The target was phosphoribosyl-AMP cyclohydrolase, with the sequence: MGEISLAAIAEYWSSLKPNENGLVPVITTDHSTKQVLMMAWMNEESFTKTLQTKNVTYYSRSRNKLWVKGEESGNTQRLKELRIDCDADTILIAVEQKGEACHTGNKTCFDGVLVWSEK

The starting nanobody, numbered sequentially along its chain, was: EVQLVESGGGLVQAGESLRLSCAASGSTSSIRLYGWYRQPPGKQREGVAAITDSGNKYYAESVKGRFAISKANAKNTVYLQMNSLRPEDTAVYYCKVVEPMVQYWGQGTQVTVSS

Here is the predicted structure of the unmutated complex.
């Protein structure tokens, strides 16, 4: 069964530890490659919308509103799995990513600057 | 740590009403959600209704329009008003509270609805 009830969603959100602004960080990975694509934030509304629709929805801190990932660009993220970390303060999602995850046009938001790596 | 005291169960006829209560005590300032669950005979426990600390309410589809959840903030008490009861509502009803990382369950109260 892929459907999760609103009551269950509210219960899972109530078990989380949002920050003082009501937000929980989200690490987003590619379901097939396991590559980390981006990090963003969810509030209760975006968490609920993501679980109900499977269309990953974040909370934009800079615009103070929800954003459905890829709604305008077509670079959407379909939720395949959602996990809560052991401290209940971080969400990990695995997604089916259409196109590029980053607004810069890169596959991931971490493709741009390499600060250091071991040889 | 939270302690829960449930009350209000019993035997009623189909079509009648019952009101369940669950009083929470102890360290209640972190409660984020109160919930009611039920376990019908021979079935798995299922969610019935929930209310968050902000007042948002949720219901299972099978009870919408018949059951109403509410809370009395001053008493840390959650209620489940059960109207138009049906034999299939027969179950042990459990109160649950949810805090970050922790949840607490009541001992359950029997509701039996005869035809």
């Amino acid at each position: 069964m892929g459907e999760i009830s609103l009551a269950a969603i509210a219960e899972y959100w109530s078990s989380l530890k949002p920050n003082e602004n009501g937000l929980v960080p989200v690490i987003t990975t590619d379901h097939s490659t396991k590559q980390v694509l981006m990090m963003a934030w969810m509030n209760e509304e975006s968490f609920t919308k993501t679980l109900q629709t499977k269309n990953v929805t974040y909370y934009s801190r800079s615009r103070n509103k929800l954003w459905v990932k890829g709604e305008e660009s077509g670079n959407t993220q379909r939720l395949k799995e959602l996990r809560i970390d052991c401290d209940a303060d971080t969400i990990l999602i695995a997604v089916e990513q259409k196109g590029e995850a980053c607004h810069t046009g890169n596959k991931t938001c971490f493709d741009g600057v390499l600060v250091w790596s071991e040889k | 740590e939270v302690q829960l005291v449930e009350s209000g169960g019993g035997l009623v006829q189909a079509g009648e009403s019952l009101r369940l209560s669950c009083a929470a005590s102890g360290s209640t300032s972190s409660i984020r959600l109160y919930g009611w669950y039920r376990q019908p005979p021979g079935k798995q426990r299922e969610g019935v209704a929930a209310i968050t600390d902000s007042g948002n309410k949720y219901y299972a589809e099978s009870v919408k329009g018949r059951f109403a959840i509410s809370k009395a903030n001053a008493k840390n008490t959650v209620y489940l008003q059960m109207n138009s009861l049906r034999p299939e509502d027969t179950a042990v009803y459990y109160c649950k509270v949810v805090e970050p990382m922790v949840q607490y369950w009541g001992q359950g109260t029997q509701v039996t609805v005869s035809s």

All structures here were predicted, and every binding outcome was computed from them rather than measured.

Following Y58T in CDR2, the first candidate was predicted to bind less tightly than the starting design, which remained the baseline. The tyrosine had rested against the target's helical residues L6, A7 and A10, whereas the threonine version could not be placed with confidence. A short, branched side chain probably covered too little of this nonpolar patch.

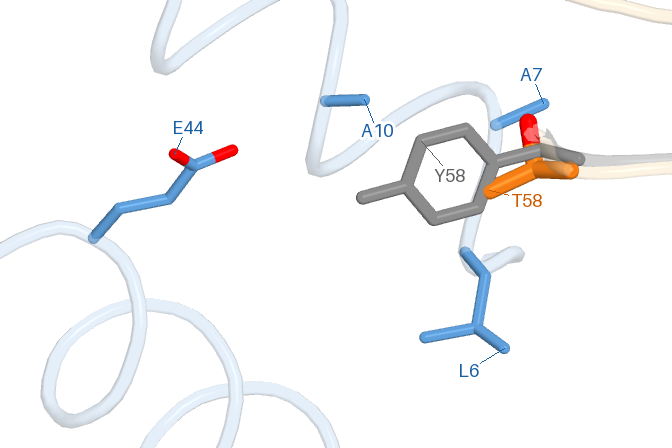
Y58T beside target L6, A7, A10 and E44, with the old side chain gray, the new one orange and target residues blue. Only one of the repeated predictions is pictured each time, with dashes for its possible hydrogen bonds; the text counts only contacts that most of the models share.

When introduced together into CDR1, R32H and L33Q greatly impaired predicted binding and were dropped. The binder's R32 had lain against target S14 and hydrogen-bonded to the backbone of L16, while its L33 had covered target A10, E11 and S14. No reliable binding mode emerged for the candidate. Histidine lacks arginine's reach and glutamine makes a greasy contact polar, so either could have been responsible.

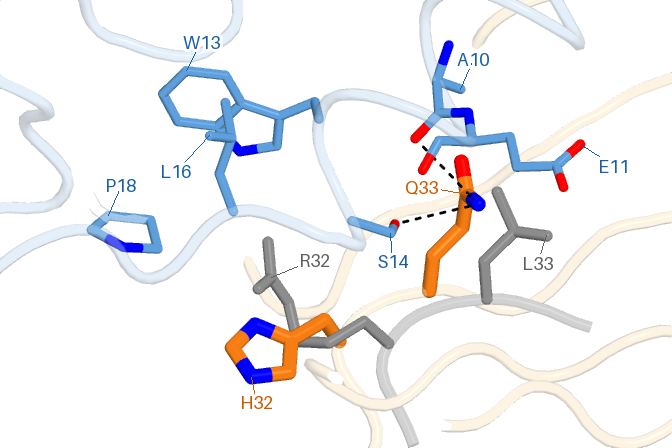
R32H and L33Q near target A10, E11, W13, S14, L16 and P18.

What Y58W did to the binder was lower its computed affinity, so the tyrosine stayed. Tryptophan preserved the aromatic character, but the fit against target L6, A7 and A10 gave way to an uncertain arrangement. With threonine also unfavorable, the patch seemed sensitive to shape as well as to the amount of surface offered.

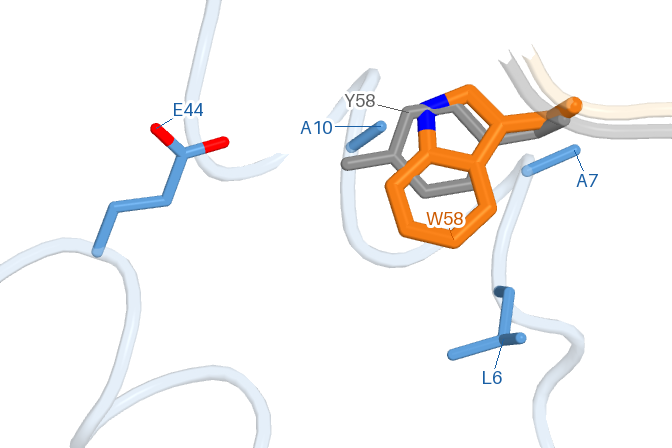
Y58W beside target L6, A7, A10 and E44.

With K96R in CDR3, the binder was expected to hold the target less avidly, and the change was set aside. The lysine had formed a salt bridge with target E11, which also accepted a hydrogen bond from the binder's framework residue Y37. Arginine kept the charge, yet its position could not be established. Its broad guanidinium group may have fitted poorly where lysine's compact amine had served.

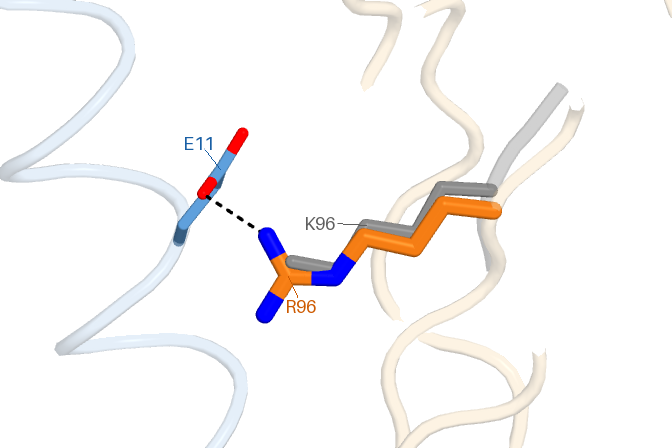
K96R with target E11.

The next candidate combined K96R with P100G, also in CDR3, and it appeared to impair modeled binding severely. Neither change was kept. Both the salt bridge to target E11 and the proline's contact with target K17 were left in doubt. Since K96R alone had cost less, glycine probably added to the damage, perhaps by removing a packing surface and loosening the loop.

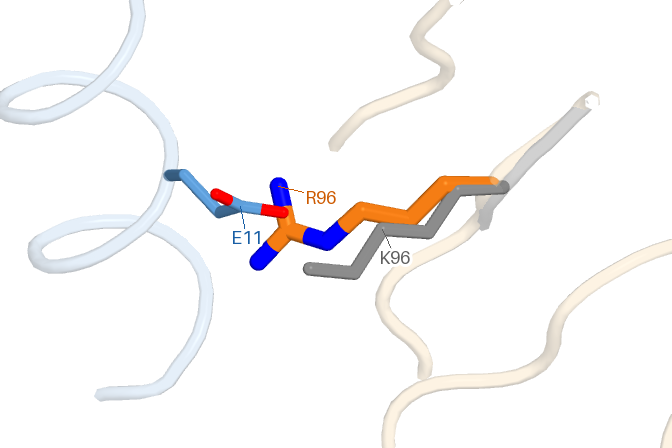
K96R with target E11, shown with the candidate laid onto the baseline's pose.

Incorporating L33Y and Y58W reduced predicted affinity, leaving the baseline as it was. The binder's leucine had met target A10, E11 and S14, and its tyrosine the adjoining L6, A7 and A10, but the bulkier pair yielded no dependable structure of the complex. Y58W had been unfavorable by itself, so this candidate said little about tyrosine at position 33.

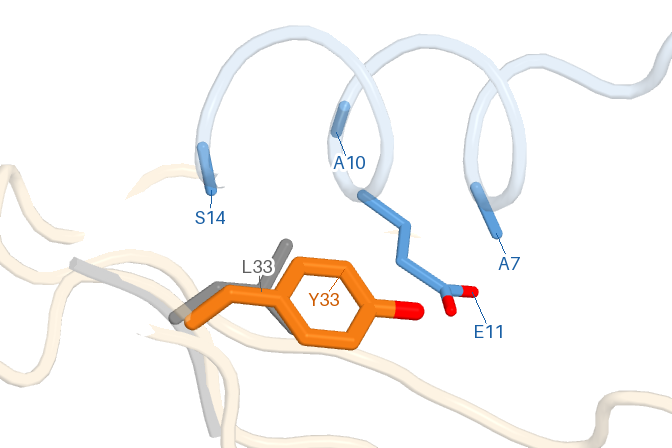
L33Y near target A7, A10, E11 and S14.

Following S54G in CDR2, the binder was predicted to bind about as tightly as the baseline, and the serine was retained. Neither serine nor glycine made lasting contact with the target. Removing a small polar side chain outside the contact surface apparently mattered little.

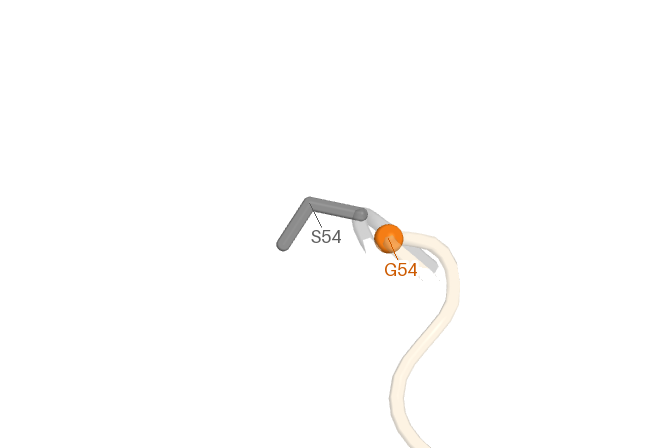
S54G, with no target residue close enough to be drawn.

When introduced into CDR3, V98N and E99H sharply weakened computed binding, and both were discarded. The binder's V98 had nestled against target E11, S14 and S15, while its E99 only grazed the two serines. The candidate's placement was unreliable. Exchanging a closely packed valine for a polar amide seemed the likelier cause, although the histidine's share could not be separated.

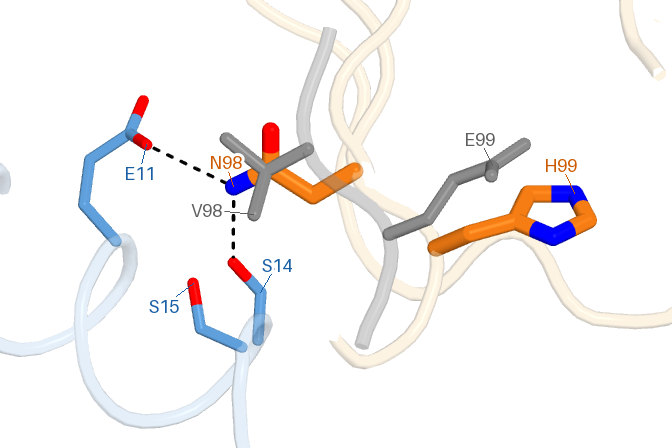
V98N and E99H near target E11, S14 and S15.

The effect of L33I with K96S was a large drop in predicted affinity, so the baseline stood. The original binder residues had both engaged target E11, leucine by packing and lysine through its charge, and their replacements had no well-defined contacts. Serine cannot form a salt bridge and may have left the glutamate without a counter-charge. Isoleucine, which branches nearer the backbone, could also have fitted less well over target A10 and S14.

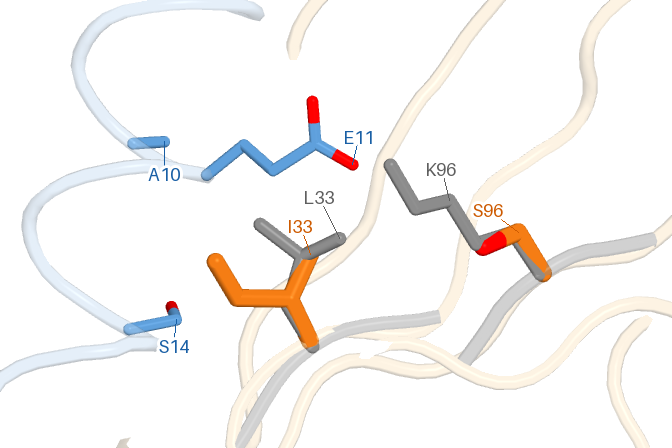
L33I and K96S near target A10, E11 and S14, with the candidate laid onto the baseline's pose.

With Y58G and V98M, the binder was expected to bind far less avidly, and neither change went forward. Glycine removed the ring that had covered target L6, A7 and A10. Methionine put a long, flexible chain where valine had met target E11, S14 and S15. Both contact patches were altered at once and the resulting complex was uncertain, so neither change could be blamed alone.

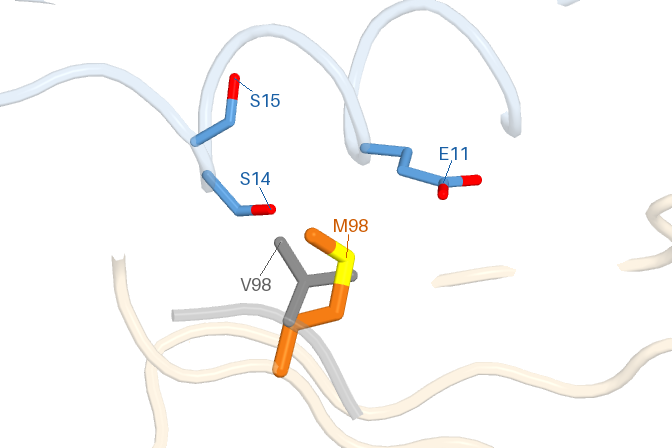
V98M near target E11, S14 and S15.

Modeled by itself, R32Q appeared to impair binding, and the arginine stayed. Glutamine can still donate hydrogen bonds, but it is shorter and uncharged, and the contacts with target S14 and the L16 backbone could no longer be assigned confidently. Arginine's length or charge may have suited this end of the helix, a reading consistent with the earlier histidine candidate.

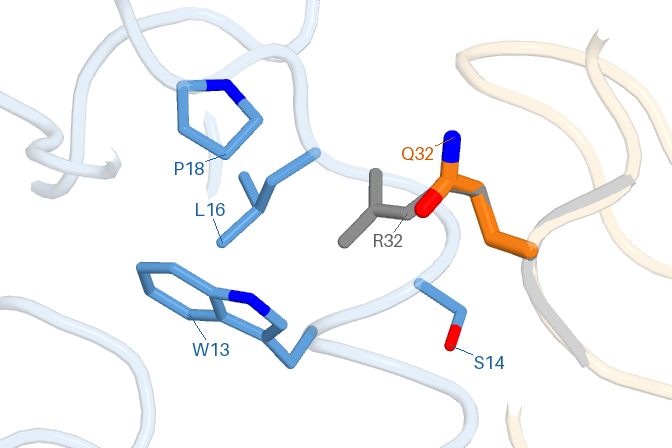
R32Q near target W13, S14, L16 and P18.

Incorporating L33F and Y34F in CDR1 boosted predicted affinity, and this candidate became the baseline. The binder's F33 lay against target A10, E11 and S14 just as leucine had, plausibly covering the helix more fully with its flat ring. Position 34 had no consistent target contact before or after losing its hydroxyl. Elsewhere, the binder's P100 gained a contact with target L16. Position 33 offered the more direct explanation, but the two changes were never separated.

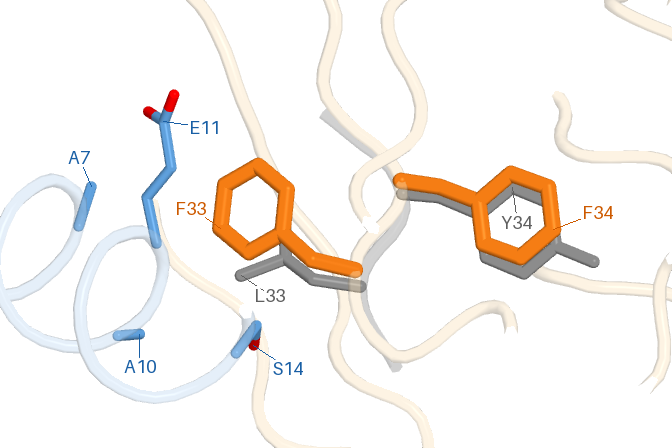
L33F and Y34F near target A7, A10, E11 and S14.

Following F33Y and Y58R, the binder was predicted to bind much less tightly than the new baseline, which was kept. The two rings had covered the target helix from L6 to S14, and no trustworthy fit was found with their replacements. A hydroxyl at position 33 may have been hard to accommodate, while arginine at 58 brought a charge to the nonpolar L6, A7 and A10 patch of the target. Either was a plausible liability.

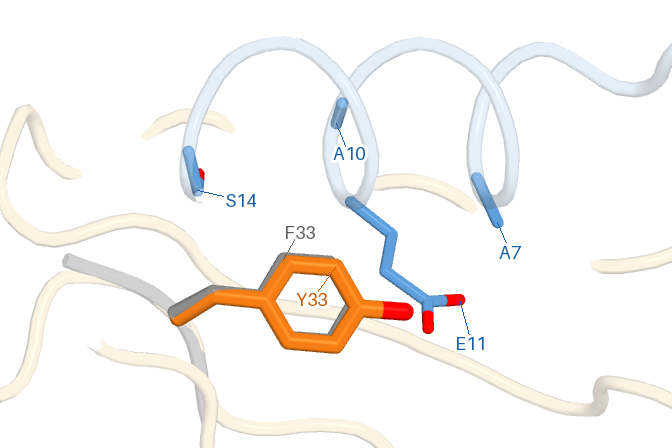
F33Y near target A7, A10, E11 and S14.

When introduced together, N56T in CDR2 and E99M in CDR3 improved computed binding, and both entered the baseline. Binder position 56 made no stable target contact with either side chain, and methionine at 99 brushed target S14 and S15 as lightly as glutamate had. The binder's P100 even lost its contact with target L16, so the contacts did not explain the gain. Removing a negative charge near an acidic stretch of the target might have helped, but that was conjecture.

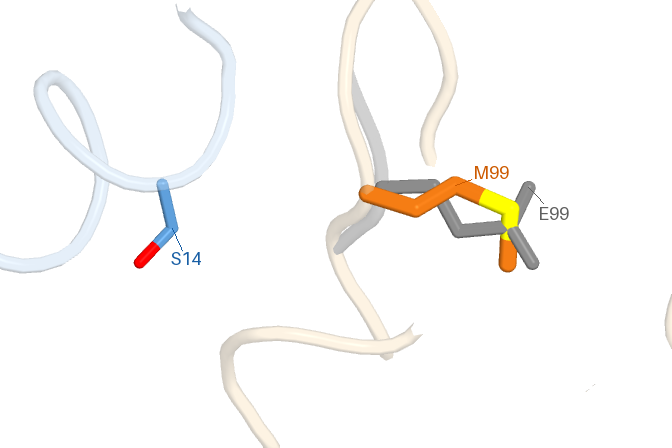
E99M beside target S14.

What R32Y and M101D did to the binder was lower its predicted affinity steeply, and both were rejected. In this baseline, the binder's R32 still leaned on target S14, though without its earlier hydrogen bond. M101, in CDR3, made a backbone-to-backbone hydrogen bond with target S15 and touched K17 and D87. The candidate could not be positioned reliably. Aspartate may have been repelled by target D87, and tyrosine may have been a poor substitute for the flexible arginine.

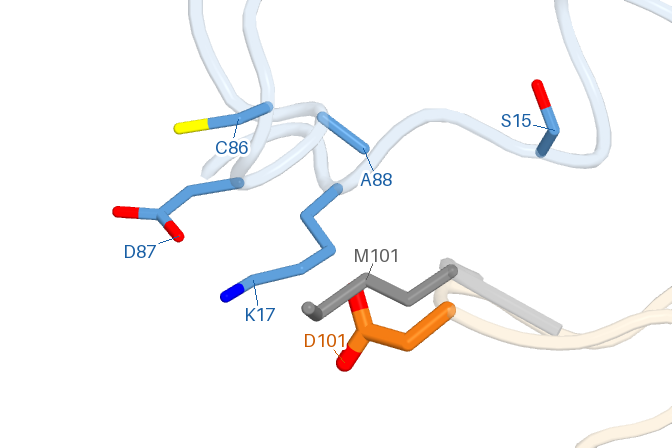
M101D near target S15, K17, C86, D87 and A88, with the candidate laid onto the baseline's pose.

With M101G, the binder was expected to bind more avidly, and the change was adopted. Glycine kept the backbone hydrogen bond to target S15 while giving up methionine's contacts with target K17 and D87, which were evidently dispensable. Less bulk or greater backbone freedom may have let CDR3 settle more comfortably.

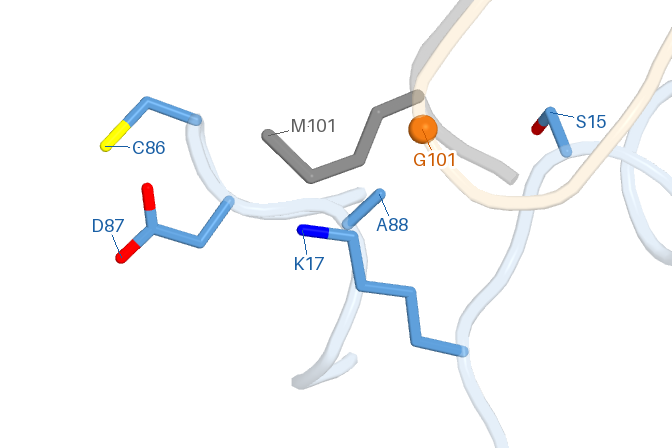
M101G near target S15, K17, C86, D87 and A88.

That candidate was the best overall, carrying L33F, Y34F, N56T, E99M and M101G. Its predicted binding was far better than the starting design's, although the modeled interface was only moderately confident.

Its sequence was: EVQLVESGGGLVQAGESLRLSCAASGSTSSIRFFGWYRQPPGKQREGVAAITDSGTKYYAESVKGRFAISKANAKNTVYLQMNSLRPEDTAVYYCKVVMPGVQYWGQGTQVTVSS

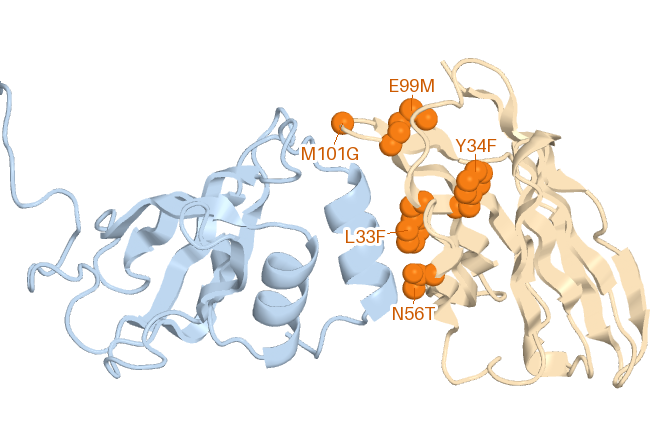
The final complex, with the target pale blue, the binder pale orange and side chains that differ from the start as orange spheres.

The predictions favored a binder that covered the target helix from L6 to S15 with well-fitted, largely nonpolar side chains. Y58 lay over target L6, A7 and A10, F33 over A10, E11 and S14, and the compact V98 against E11, S14 and S15. Target E11 was the polar anchor, met by a salt bridge from the binder's K96 and a hydrogen bond from Y37, which was never varied. Toward the following loop, the favored binder kept a long, basic R32 on target S14, a rigid P100 on K17, and a minimal G101 whose backbone bonded to S15. F34, T56 and M99 arrived in favorable pairs, without individual evidence or a clear contact role.

The clearest changes to avoid, each disfavored alone, were threonine or tryptophan at binder position 58, arginine at 96 and glutamine at 32. On the weaker evidence of paired changes, the predictions also discouraged polar groups at 33 or 98, a longer chain at 98, glycine or arginine at 58, histidine or tyrosine at 32, loss of the charge at 96 or the proline at 100, and an acid at 101, next to target D87.